Client: The target is an HMA domain-containing protein.

Target sequence: MRIPIYILLLLMSLSTTAQISKIEIQATGLTCSMCSNAINKQLKSLSDVENVTTDLNTNTFVVFLKPNNTFTPKTFKDSVEKAGFFIGTMVVTLDNSYLQSNTNQFIALEDKTVTSSNEAAIRILDKGYVTQKEYKKLQKKYAKVASYSGVNEEVYHYKFNN

Starting binder: SEFEHLMRELRATEGMTRMVIAARPTRREGMDMIQSVLRTLREILEEAREVSPEEQREVRREIRRILRLLRRLLRQIQQ

Modelled complex:
Amino acid sequence: MRIPIYILLLLMSLSTTAQISKIEIQATGLTCSMCSNAINKQLKSLSDVENVTTDLNTNTFVVFLKPNNTFTPKTFKDSVEKAGFFIGTMVVTLDNSYLQSNTNQFIALEDKTVTSSNEAAIRILDKGYVTQKEYKKLQKKYAKVASYSGVNEEVYHYKFNN
Amino acid sequence: SEFEHLMRELRATEGMTRMVIAARPTRREGMDMIQSVLRTLREILEEAREVSPEEQREVRREIRRILRLLRRLLRQIQQ
């Protein structure tokens, strides 16, 4: 019986979550102080958000997350859209070892930069994470990537954010 | 489609305008919102030149709804 408890604790330490530490969102749509406050408030209402900073010059929201969170890029897409905005750019900072070990969930669309850093910053390229105009171009460019057809919301296509 | 994209932007603009009205903004906040919405509506009208005449009528109908909200907001902040 002692061995099962030890194994359970070990399994808990092998969590499969991406451990996203930061999300940078450039929003499109209305640009006003109350609009930015509404997005900020919506993002801060998420349970594992530590802080949100806003740059009105670039209409960018930087979201810092608590450790051991289970958030996904979709969590933030849904939150921004609920506030009445659309994403133009989403950059996700996450554990590099997780990214490299989970290529069935995170699929690189462009040649990756070789890095030894503990964290990677990736730009999400799926429908709803880029502008409509950009998505049409990406759809043509990656027409032969079957997973990019967009039906599986649990798979994210990306490039490294240079 | 282009029309579906324009309608999503219009509905989002309407929703944000209603939220701002409900928050009882200051004069400066209200004017900031009015200017932002008018700029967005002008851009949408320009983009709407590419959609069908029937779709353009729908876009204009939604714009008129938003303009009524802006007049309500303007009255609210002038008190």

Consultant: All structures and binding outcomes here are computational estimates, and none has been measured.

Client: What does changing the binder's R to H at position 8 and M to I at position 19 do to binding?

Consultant: In helix 1, R8 rests against the target's F86, while M19 has no steady partner. The pair greatly impairs predicted binding, so the starting binder remains the reference. No reliable pose emerges to show which mutation is responsible.

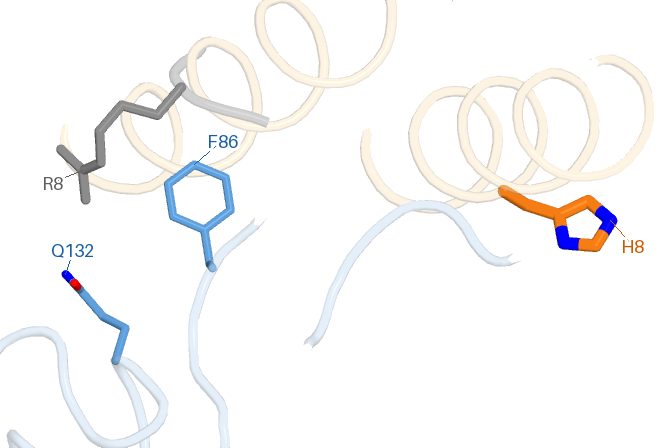
R to H at position 8, overlaid on the reference pose, with the old side chain gray, the new orange, and target F86 and Q132 blue. These views use one predicted model apiece and draw its polar contacts as dashes; the text goes by what most predictions agree on, which may be fewer bonds.

Client: Does R to W at position 8, with M to I at position 16, weaken or strengthen association?

Consultant: R8 touches target F86, and M16, also in helix 1, sits among target L30, C35, A38 and F85. Modelled association weakens. W8 keeps F86, while I16 keeps L30 and F85 but trades C35 and A38 for G84. Branched isoleucine may lack the reach, though W8 could also contribute.

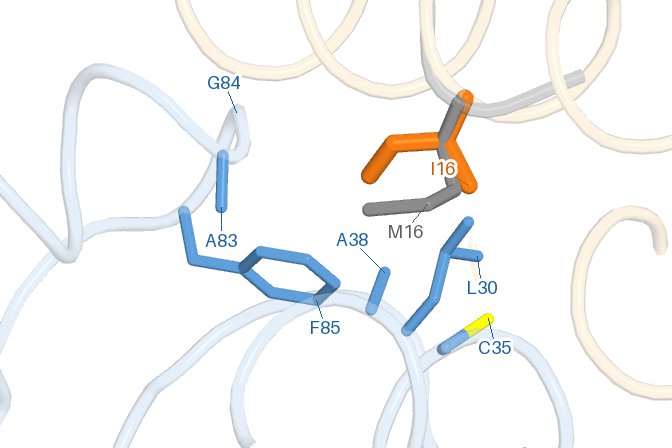
M to I at position 16, with target L30, C35, A38, G84 and F85.

Client: Is E to V at position 29 worse than the reference?

Consultant: E29, in helix 2, lies against target M34. Yes, predicted binding is worse. The candidate has no dependable pose, leaving the reason unclear.

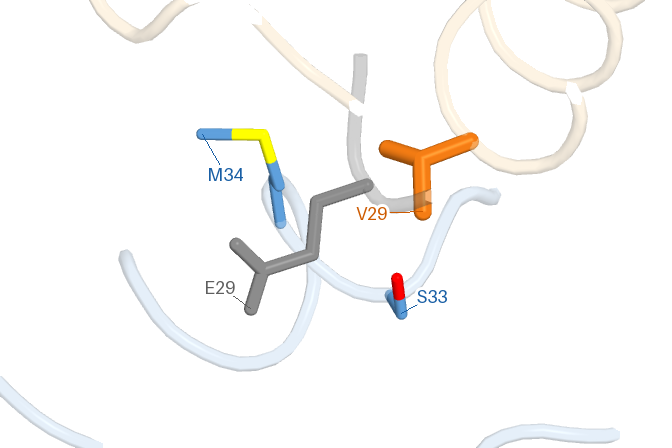
E to V at position 29, near target S33 and M34.

Client: What happens with S to T at position 1 and M to V at position 16?

Consultant: S1 has no stable contact, whereas M16 meets target L30, C35, A38 and F85. Computed binding is impaired. The pose is uncertain and the mutations come together, but valine, like isoleucine, may underfill that hydrophobic patch.

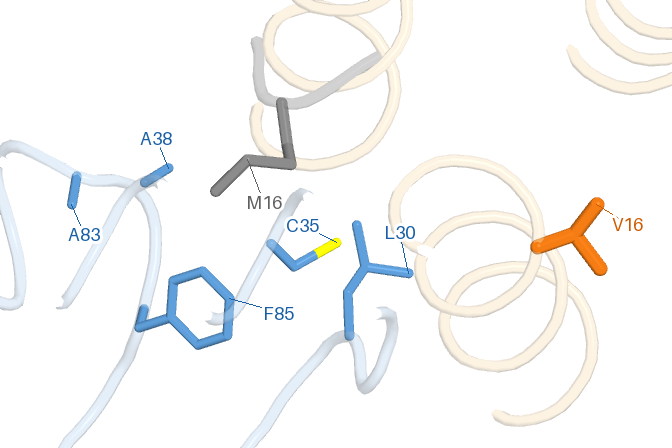
M to V at position 16, overlaid on the reference pose near target L30, C35, A38 and F85.

Client: Is association weaker or stronger with E to Y at position 29 and R to T at position 39?

Consultant: Along helix 2, E29 contacts target M34 and R39 only grazes target T31. Association is predicted to be much weaker. With no trustworthy pose, neither mutation can be singled out.

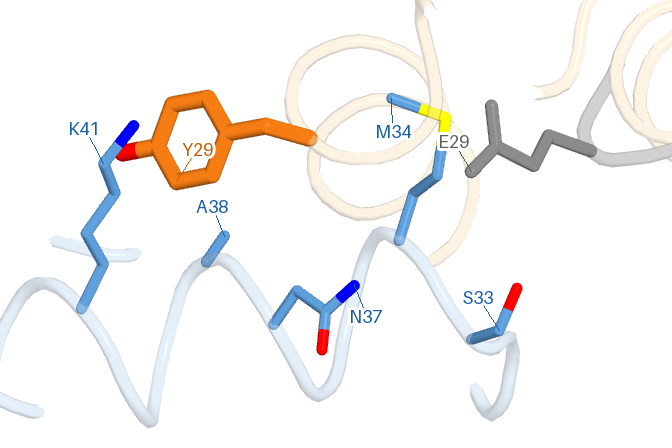
E to Y at position 29, overlaid on the reference pose near target S33, M34 and N37.

Client: Does M to F at position 16, with M to R at position 19, make a worse binder?

Consultant: M16 occupies the target's L30, C35, A38 and F85 patch, and M19 lacks a steady contact. No, predicted binding is better, and this becomes the reference. F16 keeps those partners and adds M34, while R19 hydrogen-bonds to the target's A83 backbone. Binder M33 loses target C32 and C35. Fuller packing by the ring, the new bond, or both may outweigh that loss.

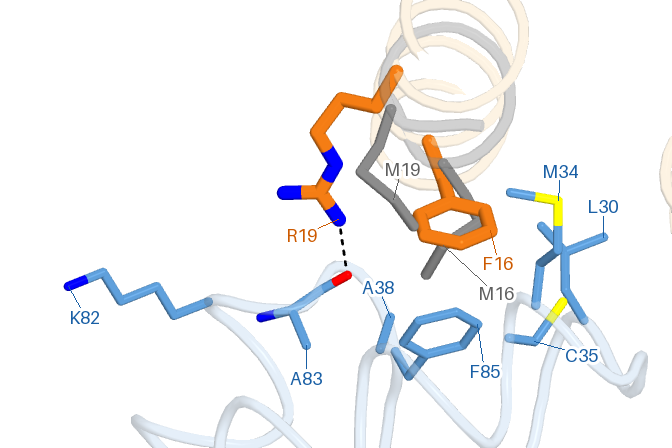
M to F at position 16 and M to R at position 19, with target L30, M34, A83 and F85.

Client: How do D to A at position 32 and R to L at position 39 affect binding?

Consultant: In helix 2, D32 touches target C32 and hydrogen-bonds to the side chain and backbone of S33. R39 now bonds to both parts of target T31. Expected binding is severely impaired. No pose is convincing, but neither new side chain can make those bonds, a plausible cause.

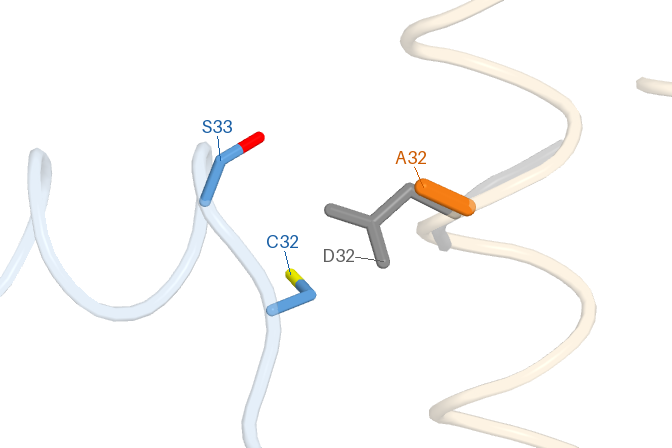
D to A at position 32, overlaid on the reference pose beside target C32 and S33.

Client: Does E to P at position 9 weaken or strengthen association?

Consultant: E9 leans on target F86. Modelled association weakens sharply. There is no reliable pose; proline lacks a backbone amide hydrogen and probably distorts helix 1.

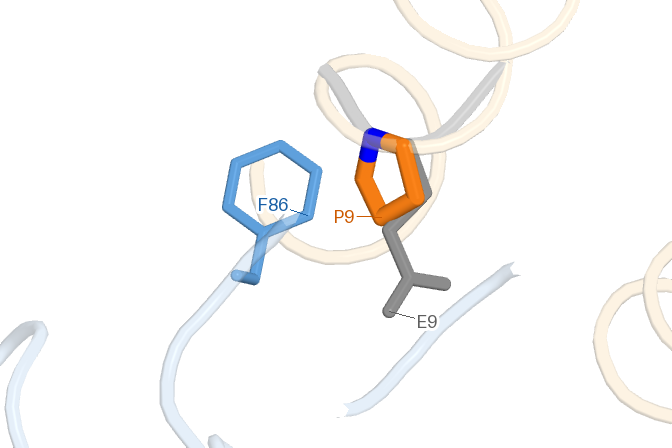
E to P at position 9, overlaid on the reference pose beside target F86.

Client: Is the candidate with E to D at position 2 and T to V at position 40 worse?

Consultant: E2, in helix 1, forms a salt bridge with target K136, and T40, in helix 2, touches target L30. No, it is predicted to bind better and becomes the reference. D2 preserves the bridge, and V40 meets both G29 and L30. Replacing a hydroxyl with a methyl may suit that nonpolar spot, though neither mutation is isolated.

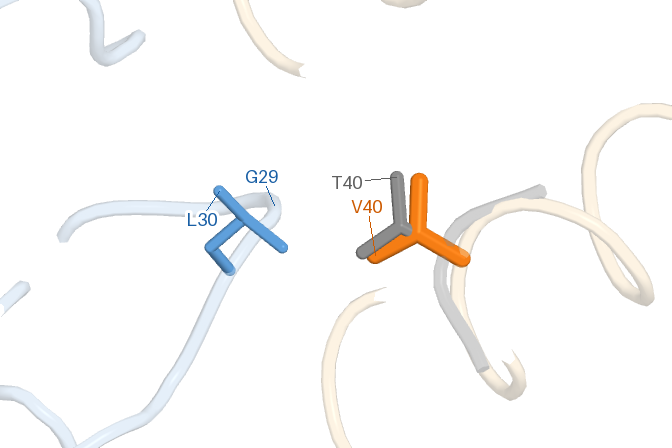
T to V at position 40, with target G29 and L30.

Client: What does A to F at position 12 do?

Consultant: A12, in helix 1, sits against target F86. The mutation badly impairs predicted binding. F12 touches G84 instead, and binder T13 loses target L30. The ring is probably too bulky for this close approach.

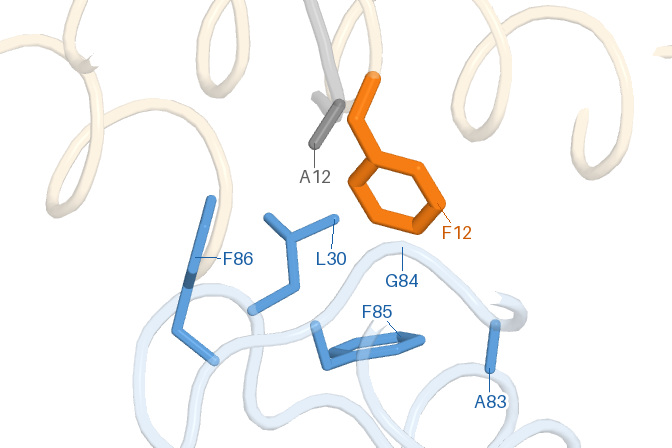
A to F at position 12, with target L30, G84 and F86.

Client: Does R to A at position 28 loosen or tighten association?

Consultant: R28, in helix 2, has no lasting target contact. Computed association strengthens, making this the reference. A28 has no steady partner either, so contacts don't explain the gain. Alanine's preference for helices might help.

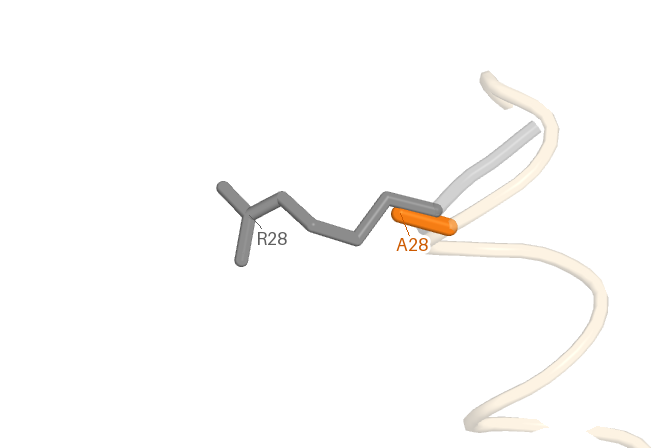
R to A at position 28, with no target residue close enough to draw.

Client: Is F to W at position 16 worse than the reference?

Consultant: F16 nestles among target L30, M34, C35, A38 and F85. Yes, predicted binding is far worse. W16 keeps them all and hydrogen-bonds to the A83 backbone, and binder M33 gains L30. However, binder R19 loses its own bond to A83, and binder P25 loses M34. The larger ring seems to displace its neighbors.

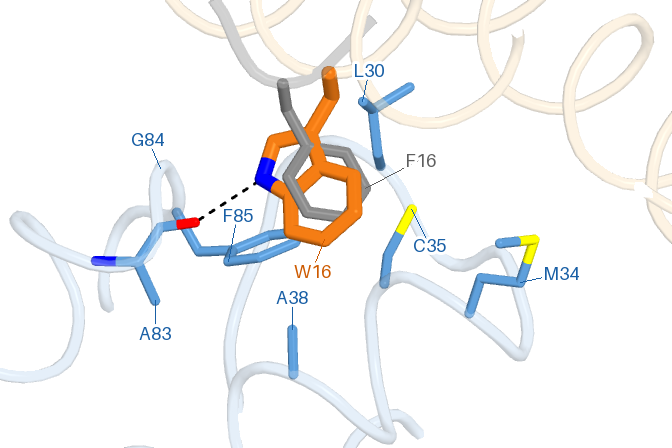
F to W at position 16, with target L30, M34, A83 and F85.

Client: What is the effect of R to M at position 8 with D to G at position 32?

Consultant: R8 contacts target F86, while D32 touches target C32 and bonds to the S33 backbone. Modelled binding suffers greatly. M8 retains F86 and binder M33 gains target L30, but G32 only brushes C32. The lost bond and glycine's flexibility are likely causes, although M8 may share the blame.

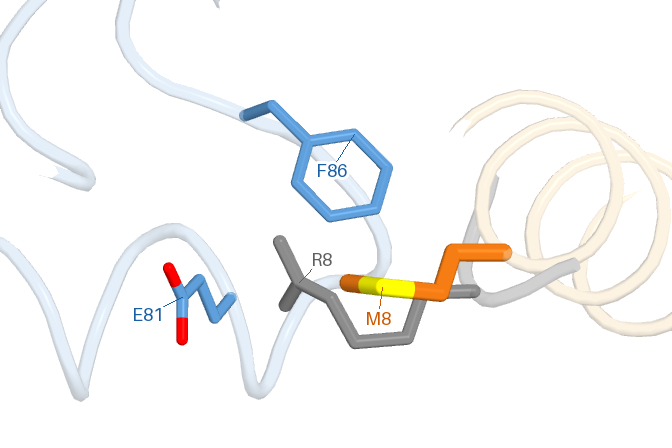
R to M at position 8, with target E81 and F86.

Client: Does E to D at position 29 weaken or strengthen association?

Consultant: E29 rests on target M34. Predicted association weakens. D29 still reaches M34, but binder M33 loses target C32. Since the charge is unchanged, glutamate's length or better helix compatibility may matter.

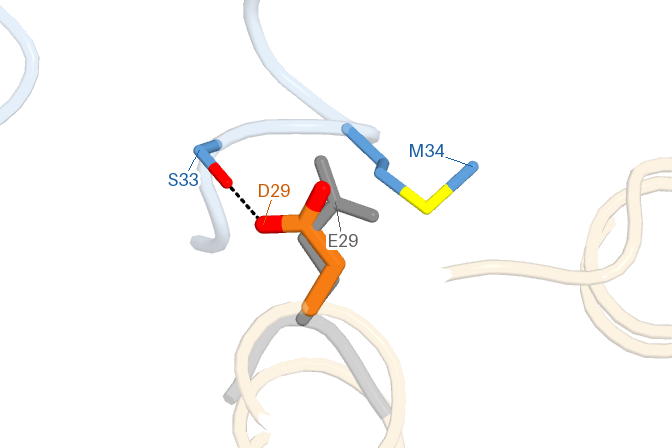
E to D at position 29, with target S33 and M34.

Client: Is R to E at position 39 worse at binding?

Consultant: R39 now hydrogen-bonds to the target's T31 and G29 backbone. Yes, it is expected to be worse. E39 has no steady contact, and binder P25 loses target M34. Glutamate cannot replace arginine as a hydrogen-bond donor, which probably explains the decline.

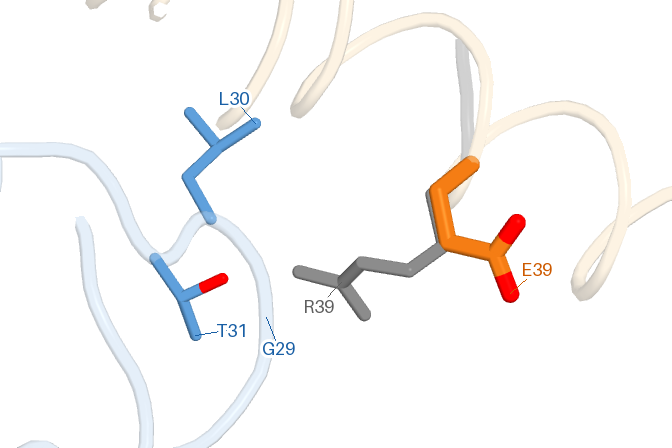
R to E at position 39, with target G29, L30 and T31.

Client: What do E to R at position 29 and S to Y at position 36 do?

Consultant: E29 meets target M34; S36, also in helix 2, touches target L30 and bonds to the T31 backbone. Computed binding is heavily impaired, with no credible pose. Tyrosine may crowd serine's site, but the charge reversal could also hurt.

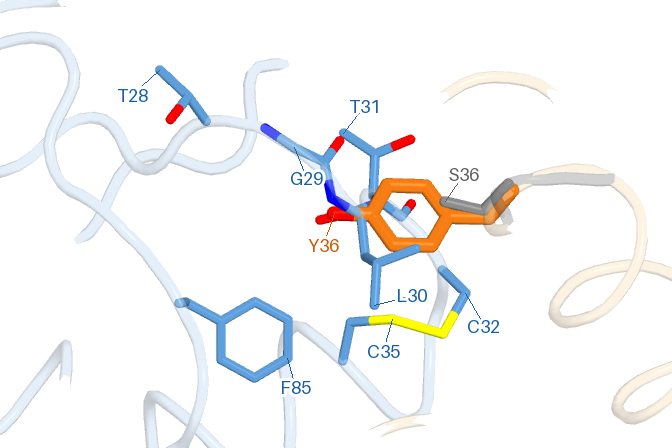
S to Y at position 36, overlaid on the reference pose near target L30, T31 and C32.

Client: Does D to E at position 2, with R to E at position 39, weaken or strengthen association?

Consultant: D2 pairs with target K136, and R39 bonds to target G29 and T31. Predicted association weakens. E2 keeps the salt bridge, E39 loses the bonds, and binder M33 leaves target C32. E39 is unfavorable alone, so it may account for this result.

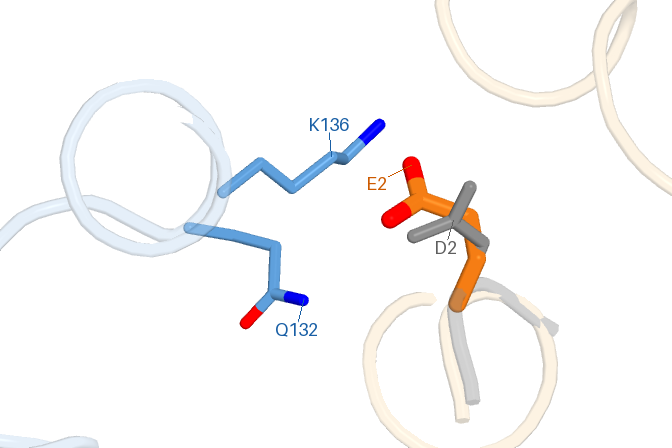
D to E at position 2, with target Q132 and K136.

Client: Which candidate is best overall?

Consultant: The reference carrying D2, F16, R19, A28 and V40. It is predicted to bind far better than the start, with a confidently modelled interface.

Its sequence: SDFEHLMRELRATEGFTRRVIAARPTRAEGMDMIQSVLRVLREILEEAREVSPEEQREVRREIRRILRLLRRLLRQIQQ

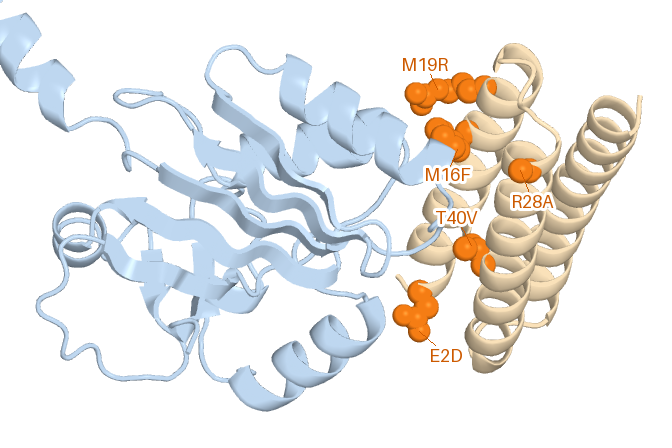
The final complex, target pale blue and binder pale orange, with side chains that differ from the start as orange spheres.

Client: What does this target want from a binder?

Consultant: The predictions favor hydrophobic packing edged by hydrogen bonds. Phenylalanine at binder position 16 fills the target's L30, M34, C35, A38 and F85 patch; tryptophan appears too large, and candidates with isoleucine or valine fall behind methionine. Nonpolar V40 covers target G29 and L30, while binder R8, E9 and a small A12 meet target F86.

Around that packing, the favored binder bonds R19 to target A83, D32 to target S33, S36 to target T31, and R39 to target G29 and T31. An acid at position 2 pairs with target K136. Glutamate is preferred at 29, against target M34, and alanine over arginine at 28, off the interface.

The predictions argue against proline at 9, bulk at 12 and an acid at 39. Less certainly, because those mutations come in pairs, they also discourage removing D32 or enlarging S36.